User: The target is a putative DUF1018 domain protein from Campylobacter.

Target sequence: MNQSEYRKRLLTLIHINPLYKQIVENGAWQEWLMLRFGVESSKELSISELNLALDILQERVDDRLGFEPDIKGRRIFKKGAITQKQLKKIEVLIDVLGWDENSARRFYYRQIGALVTNIALLNSSQATKIITGLSAVIKCEKNPKKS

Starting binder: GLKKLIKEIDKVNAKVDAISKRADNISKDDAKKLLRYRDDLKELRKKVKKLDDEDGDKYSKKDVNDAKLDIEFLKAATNYLELVIKVREALQ

Predicted structure:
């Protein structure tokens, strides 16, 4: 079975799932995807992310929000989207700072004027601004008095 | 000016309270976020009140702009959490 056939099978299994149908009936499928994977359509998801979505819908995996995006596995539909390298850089810098989600999101808001619900939704320009800002904060903490 | 910002903070705080009362399925993590937003709004209100009590020559434009951005962040974060809770309730 090739990747295209496998992808179609995963989408079929998702679409016949009773919980999926309930979500669609409530007009919430796009929001369900956005909250979990940071995408507007299942067409953007990688095969790995489609498997995870199916596992959640089938209750094989605990549901939660903000799953780690599989940027490298996603189909390339959007020019200027965040790169995998930028995504990993942000994660490393946040880990160095030790900030919780709320503190990080407040900082991002100050940098780009928007709520960052999932860093996978950033474009490359926004990611650069955030990386530059995070790097500057770390540099200041290491050298607070060198005028 | 700054009295308008205090009114905005109070509106966001009222929404935080309303979400807490209406939500049938508030997870432990959602409840922690609502408490965090309430605490952050309380601290922000104190900060804006202090700026409002000072002479205009004593506060910086940056401090006002930062307060505006923090209010906008908390409003956006509260609205996002409301959406999260509504989607979770739709799955019940």
């Amino acid at each position: 079975m090739n990747q295209s056939e496998y992808r179609k099978r995963l989408l079929t299994l998702i679409h016949i799932n009773p919980l999926y149908k309930q979500i669609v009936e409530n007009g919430a499928w796009q929001e369900w995807l956005m909250l979990r994977f940071g995408v507007e359509s299942s067409k953007e998801l990688s095969i790995s992310e489609l498997n995870l979505a199916l596992d959640i819908l089938q209750e094989r995996v605990d549901d939660r929000l903000g799953f780690e995006p599989d940027i490298k596995g996603r189909r390339i539909f959007k020019k200027g989207a965040i790169t995998q390298k930028q995504l990993k850089k942000i994660e490393v810098l946040i880990d160095v700072l030790g900030w919780d989600e709320n503190s990080a999101r407040r900082f991002y808001y100050r940098q780009i004027g928007a709520l960052v619900t999932n860093i996978a939704l950033l474009n490359s320009s926004q990611a650069t601004k955030i990386i530059t800002g995070l790097s500057a904060v770390i540099k200041c903490e290491k050298n607070p008095k060198k005028s | 000016g700054l009295k308008k910002l205090i009114k905005e903070i109070d509106k966001v705080n009222a929404k935080v309270d309303a979400i807490s009362k209406r939500a049938d399925n508030i997870s432990k993590d959602d409840a922690k976020k609502l408490l965090r937003y309430r605490d952050d709004l309380k601290e922000l209100r104190k900060k804006v009140k202090k700026l409002d009590d000072e002479d205009g020559d004593k506060y910086s434009k940056k401090d006002v702009n930062d307060a505006k951005l923090d209010i906008e962040f908390l409003k956006a974060a509260t609205n996002y959490l409301e959406l999260v809770i509504k989607v979770r309730e739709a799955l019940q």

Every structure and binding effect here is a computed prediction, not a measurement.

What does F73->I/L83->E, in the binder's helix 3, do?

Model: Computed binding goes down sharply. Binder F73 lies against target N102, R105, R106, Y109 and L115, and binder L83 against target E31. The candidate has no reliable docking arrangement, so neither change can be singled out. The starting binder remains the parent sequence.

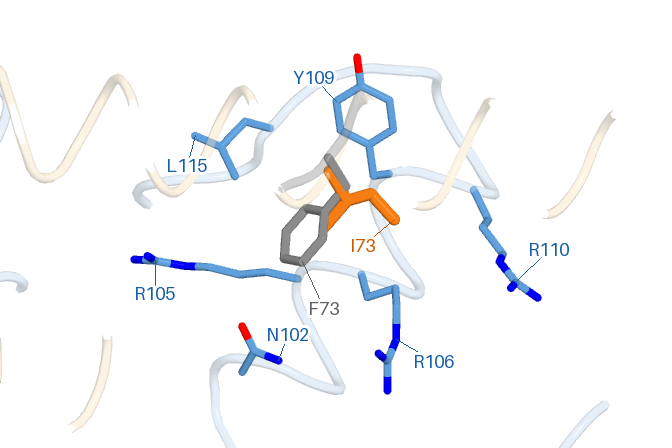
F73->I overlaid on the earlier pose, with the old side chain gray, the new one orange, and target N102, R105, R106, Y109, R110 and L115 blue. Here and below, any dashes link polar atoms that lie close in one sampled model; the text counts only contacts that most of the models share.

User: And F73->V alone?

Model: It is predicted to bind far more weakly. The model cannot place it with confidence, probably because a short, branched valine cannot cover the surface that the phenyl ring spans.

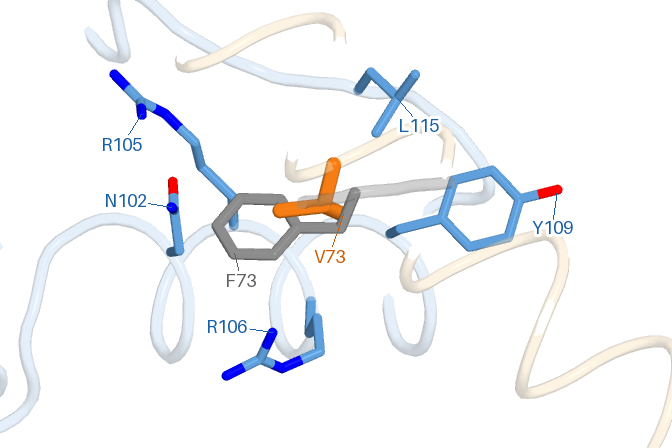
F73->V with target N102, R105, R106, Y109 and L115.

User: What about D66->E, earlier in helix 3?

Model: This candidate outperforms in silico and becomes the parent sequence. The longer acid still rests against target R110 but lacks aspartate's salt bridge to it in this structure, so the contacts don't explain the gain.

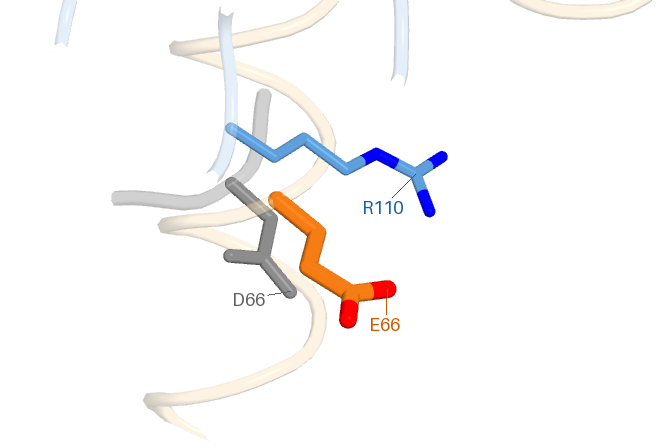
D66->E beside target R110.

User: How does F73->M fare?

Model: The modelled interaction gets much weaker, and no dependable complex emerges. Methionine is hydrophobic but flexible, which suggests that the patch around target Y109 prefers a flat, rigid ring.

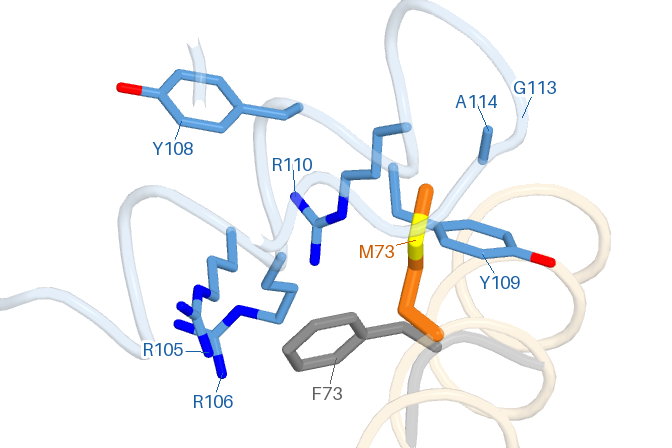
F73->M overlaid on the earlier pose, near target R105, R106, Y109 and R110.

User: And D40->H, in helix 2?

Model: Computed binding falls steeply. Binder D40 hydrogen-bonds to target N102, whereas the histidine candidate cannot be placed reliably. Losing a negative charge near target R106 may contribute.

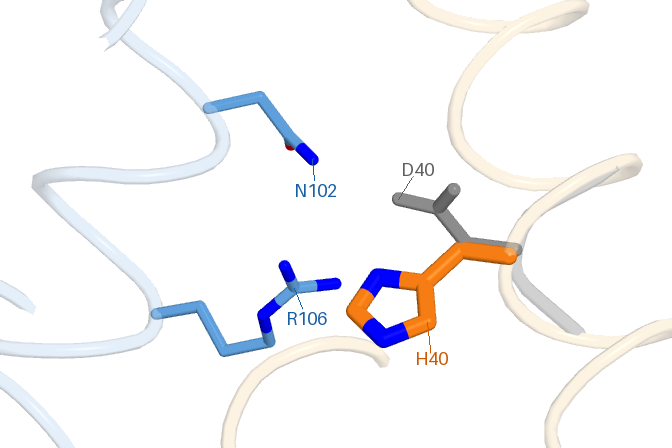
D40->H overlaid on the earlier pose, with target N102 and R106.

User: What happens with L69->K/R88->M in helix 3?

Model: The pair underperforms badly in silico. Binder L69 touches target Y109 and R110; lysine keeps R110 and hydrogen-bonds to its backbone, but leaves Y109. Position 88 only grazes the target either way, and binder F73 loses target N102. Neither change is tested alone.

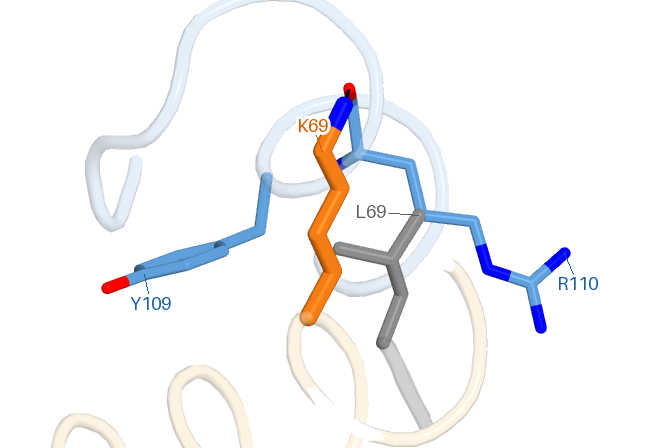
L69->K with target Y109 and R110.

User: And D40->E/D70->G/F73->L/Y80->M?

Model: By the model, this candidate is far less likely to bind, and its placement is uncertain. It removes binder D70's salt bridge to target R110, the F73 ring, and the Y80 ring that covers target L35, L115 and T117. Glycine may also loosen helix 3, but the effects cannot be separated.

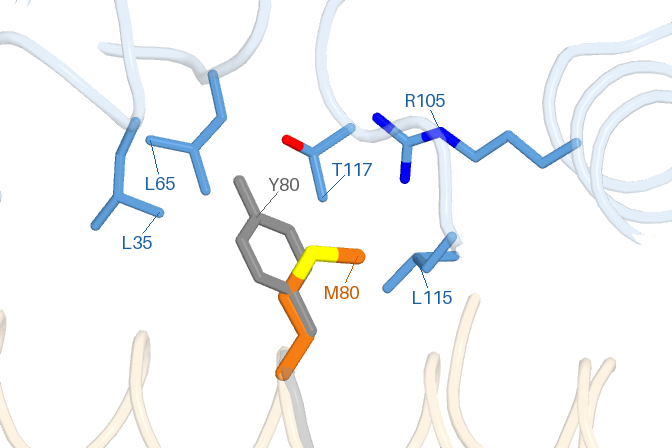
Y80->M overlaid on the earlier pose, with target L35, L65, R105, L115 and T117.

User: What does L69->M/V84->A do?

Model: Computed binding goes down. Methionine keeps leucine's contacts with target Y109 and R110. Further along helix 3, valine reaches target L35 and L65, but alanine only L35. That lost hydrophobic contact may outweigh a salt bridge gained between binder D40 and target R106.

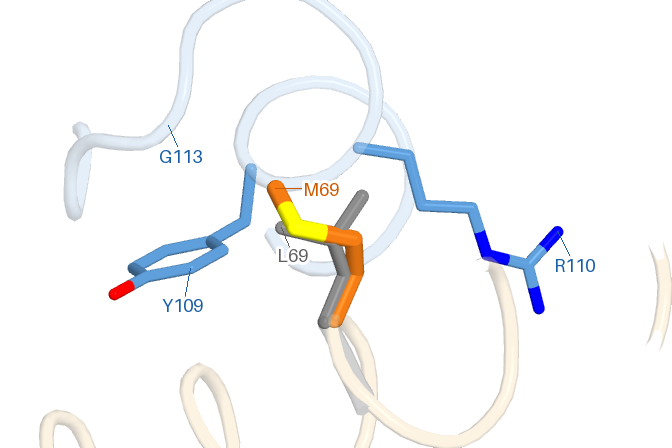
L69->M with target Y109, R110 and G113, the old binder overlaid on the new pose.

User: How about D24->N/L83->K?

Model: It is predicted to bind more tightly, and both changes enter the parent sequence. Binder loop position 24 makes no lasting target contact. Where leucine only brushed target E31, lysine settles against it, while binder K86 gains a salt bridge to E31 and contacts with target G27 and A28. Positive charge plausibly suits this acidic spot, though neither change is isolated.

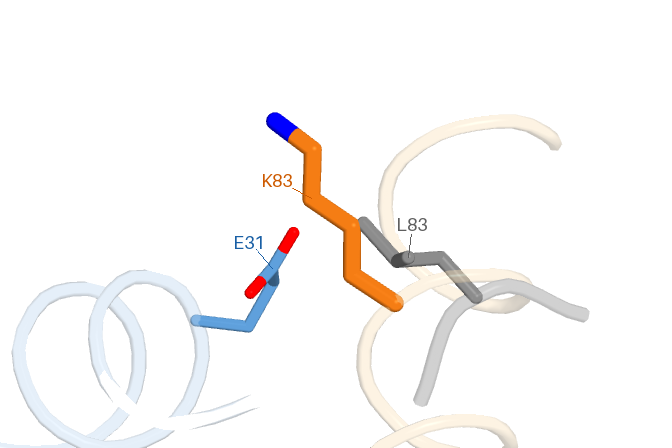
L83->K beside target E31.

User: And V84->I?

Model: The modelled interaction gets weaker. Although larger, isoleucine loses valine's contacts with target L35 and L65, and binder K86 leaves target G27 and A28. The extra bulk may fit poorly among this parent's side chains.

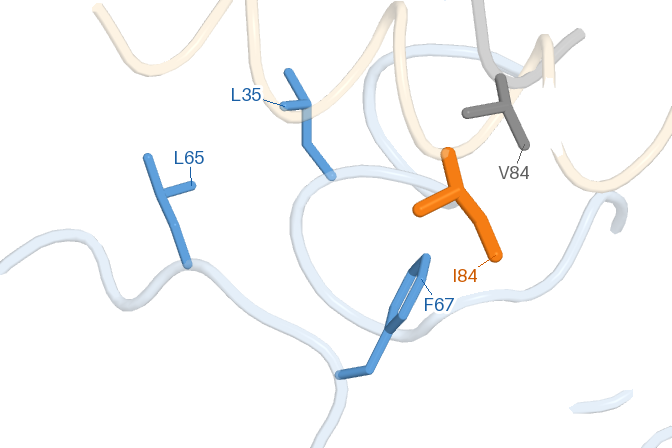
V84->I with target L35, L65 and F67.

User: What about A31->L in helix 2?

Model: It underperforms in silico. Neither side chain steadily touches the target, yet binder R36 loses target D100, N102 and S103, while binder D10, N13 and D17 in helix 1 pick up target R106 or N102. The effect seems indirect, through a shift in how the binder sits.

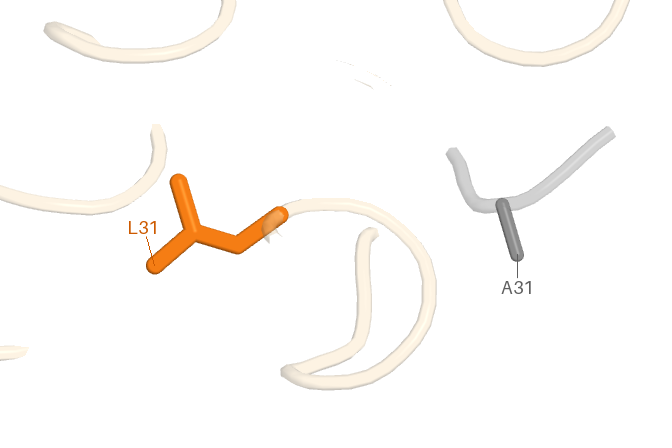
A31->L, the old binder overlaid on the new pose, with no target residue near enough to draw.

User: How does Y80->R do?

Model: Computed binding drops a long way. Arginine keeps target L115 and T117 but loses tyrosine's contact with L35, and binder V84 parts from target L65. In this setting, arginine apparently covers the hydrophobic patch less well.

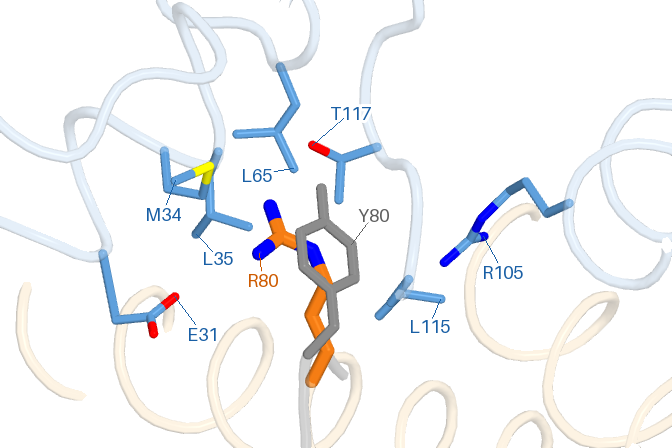
Y80->R with target L35, L65, L115 and T117.

User: And K83->Y?

Model: The candidate is predicted to bind much more weakly. Tyrosine hydrogen-bonds to target E31 and adds contact with target L35, but binder K86 loses its hold on target G27, A28 and E31. The local gains may not repay the loss of charge and of that neighboring network.

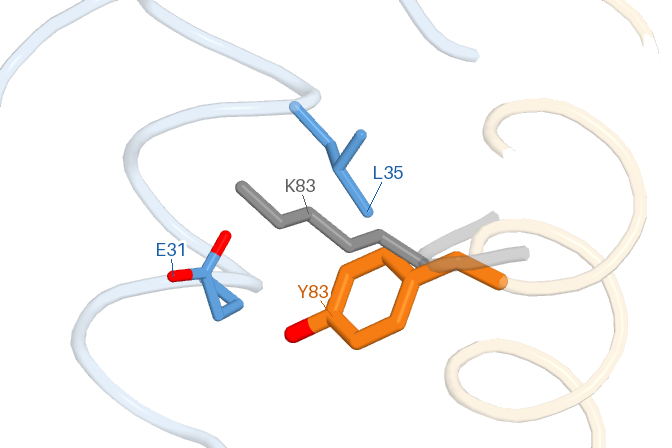
K83->Y with target E31 and L35.

User: What comes of Y37->F/V87->T?

Model: Binding becomes far less likely, by the model. Binder position 37 in helix 2 only skims target N102 either way. Binder V87 in helix 3 nestles against target E31, W32 and L35, whereas threonine meets A28 and E31. Its hydroxyl probably suits the nonpolar W32 and L35 poorly, though the changes are not separated.

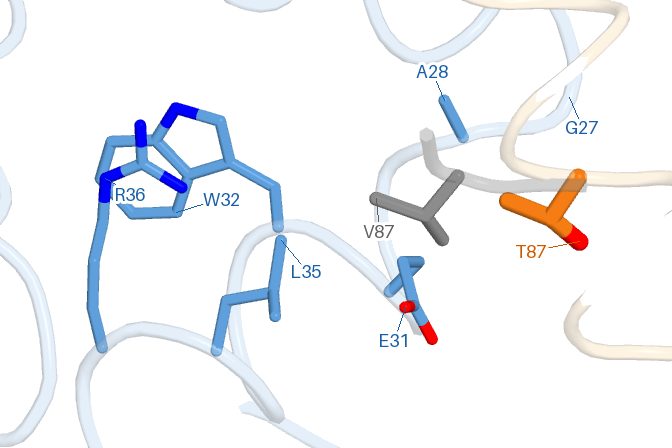
V87->T with target A28, E31, W32 and L35.

User: And A23->V/L69->K/E72->Q/F73->Y?

Model: Computed binding goes down. Tyrosine keeps phenylalanine's contacts and adds a hydrogen bond to target N102, glutamine stays on target Y109, and binder loop position 23 has no stable contact. Lysine again gives up Y109, and binder E66 loses target R110. Those losses may matter, but no single change can be blamed.

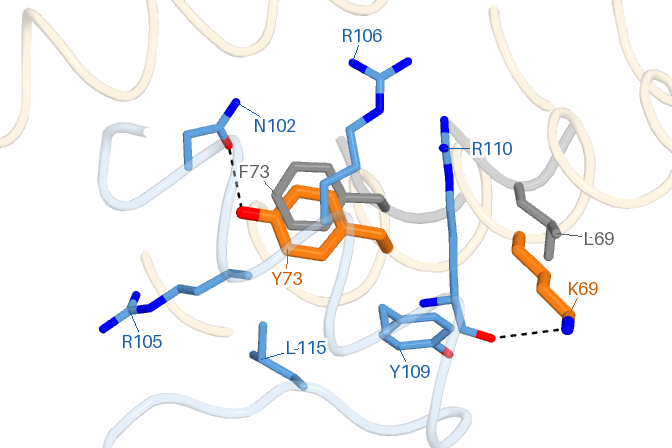
F73->Y and L69->K with target N102, R105, R106, Y109, R110 and L115.

User: What about E72->Y?

Model: The modelled interaction weakens greatly. Binder E72 leans on target Y109, while the tyrosine candidate finds no trustworthy fit. The ring might crowd that spot, but the contacts cannot confirm it.

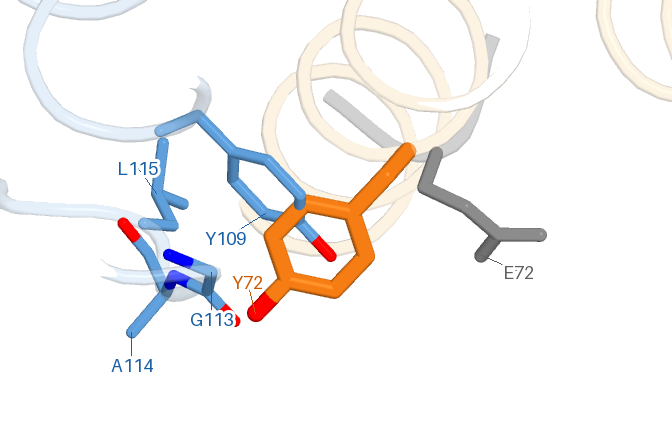
E72->Y overlaid on the earlier pose, with target Y109, G113, A114 and L115.

User: How does E72->R/A76->F/V87->I/Q92->D fare?

Model: It underperforms by a wide margin in silico. In the parent sequence, binder E72 meets target Y109, A76 meets target L115, V87 sits by target W32, and Q92 makes a backbone hydrogen bond with target Q22. Added bulk or altered charge could disturb these, but without a reliable complex the cause stays open.

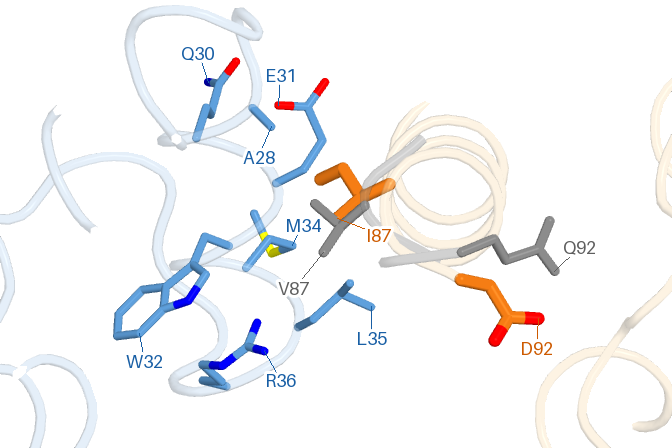
V87->I and Q92->D with target A28, E31, W32 and L35.

User: And A31->L/Y80->R/V84->I/L91->M?

Model: Computed binding goes up, making this the parent sequence. Binder R80 retains tyrosine's partners, adds target F67, and hydrogen-bonds to the backbones of target L35 and F67. Binder I84 holds target L35 and L65, and M91 adds target W32 to leucine's contacts with L19 and I23. Helix 1 takes over from binder R36, as with A31->L alone.

The changes at 31, 80 and 84 each underperform alone in silico, so their effects appear to depend on context. L91->M is not isolated and cannot take the credit.

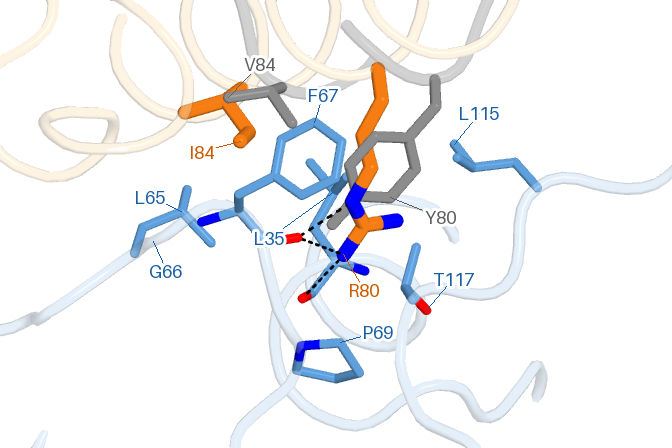
Y80->R and V84->I with target L35, L65, F67, L115 and T117.

User: What does K21->A/F73->Y/V87->D/M91->F do?

Model: It is predicted to bind far more weakly. Aspartate abandons valine's site at target W32 and L35, forming a salt bridge with target R36 but approaching the like-charged target D63. Binder Y73 adds hydrogen bonds to target N102 and R105, F91 loses the backbone bond with target Q22, and A21 in helix 1 loses a faint contact with target D100. Charge at 87 is a plausible but unproven cause.

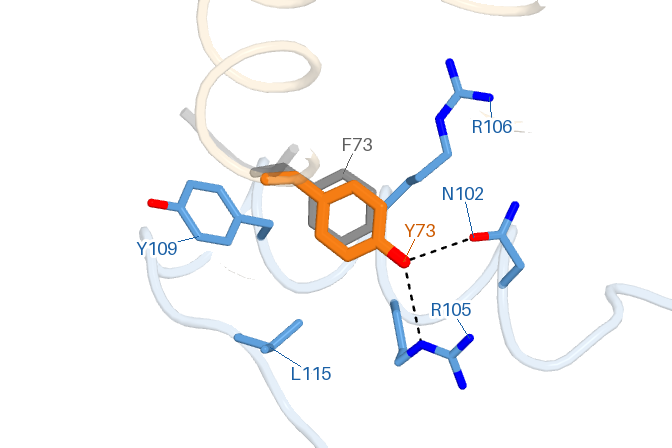
F73->Y with target N102, R105, R106, Y109 and L115.

User: Which design comes out best, and what does this target want?

Model: The best carries D24->N/A31->L/D66->E/Y80->R/L83->K/V84->I/L91->M. It is predicted to bind far more tightly than the start, with a confidently modelled interface.

Its sequence: GLKKLIKEIDKVNAKVDAISKRANNISKDDLKKLLRYRDDLKELRKKVKKLDDEDGDKYSKKDVNEAKLDIEFLKAATNRLEKIIKVREAMQ

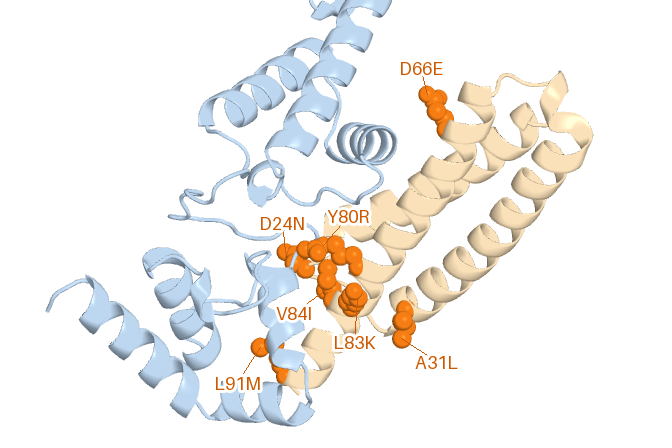
The whole final complex, with the target pale blue, the binder pale orange, and side chains that differ from the start as orange spheres.

The predictions favor an interface carried by binder helix 3, with support from D10 and N13 in helix 1. At one end, they favor binder F73 and a nonpolar residue at 69 against target Y109 and its neighboring arginines, with acids at 66 and 70 facing target R110. Binder E72 and a small A76 complete that patch.

At the other end, they favor hydrophobic side chains at binder 84, 87 and 91 over target L19, I23, W32, L35 and L65, and lysine at 83 beside target E31. Position 80 takes tyrosine, or arginine together with the changes at 31, 84 and 91.

They disfavor nonaromatic residues at 73, histidine at 40, and tyrosine at 72 or 83. Lysine at 69 and polar residues at 87 also look unfavorable, though only combinations test them. A change that lowers computed binding alone can still belong to a combination that raises it.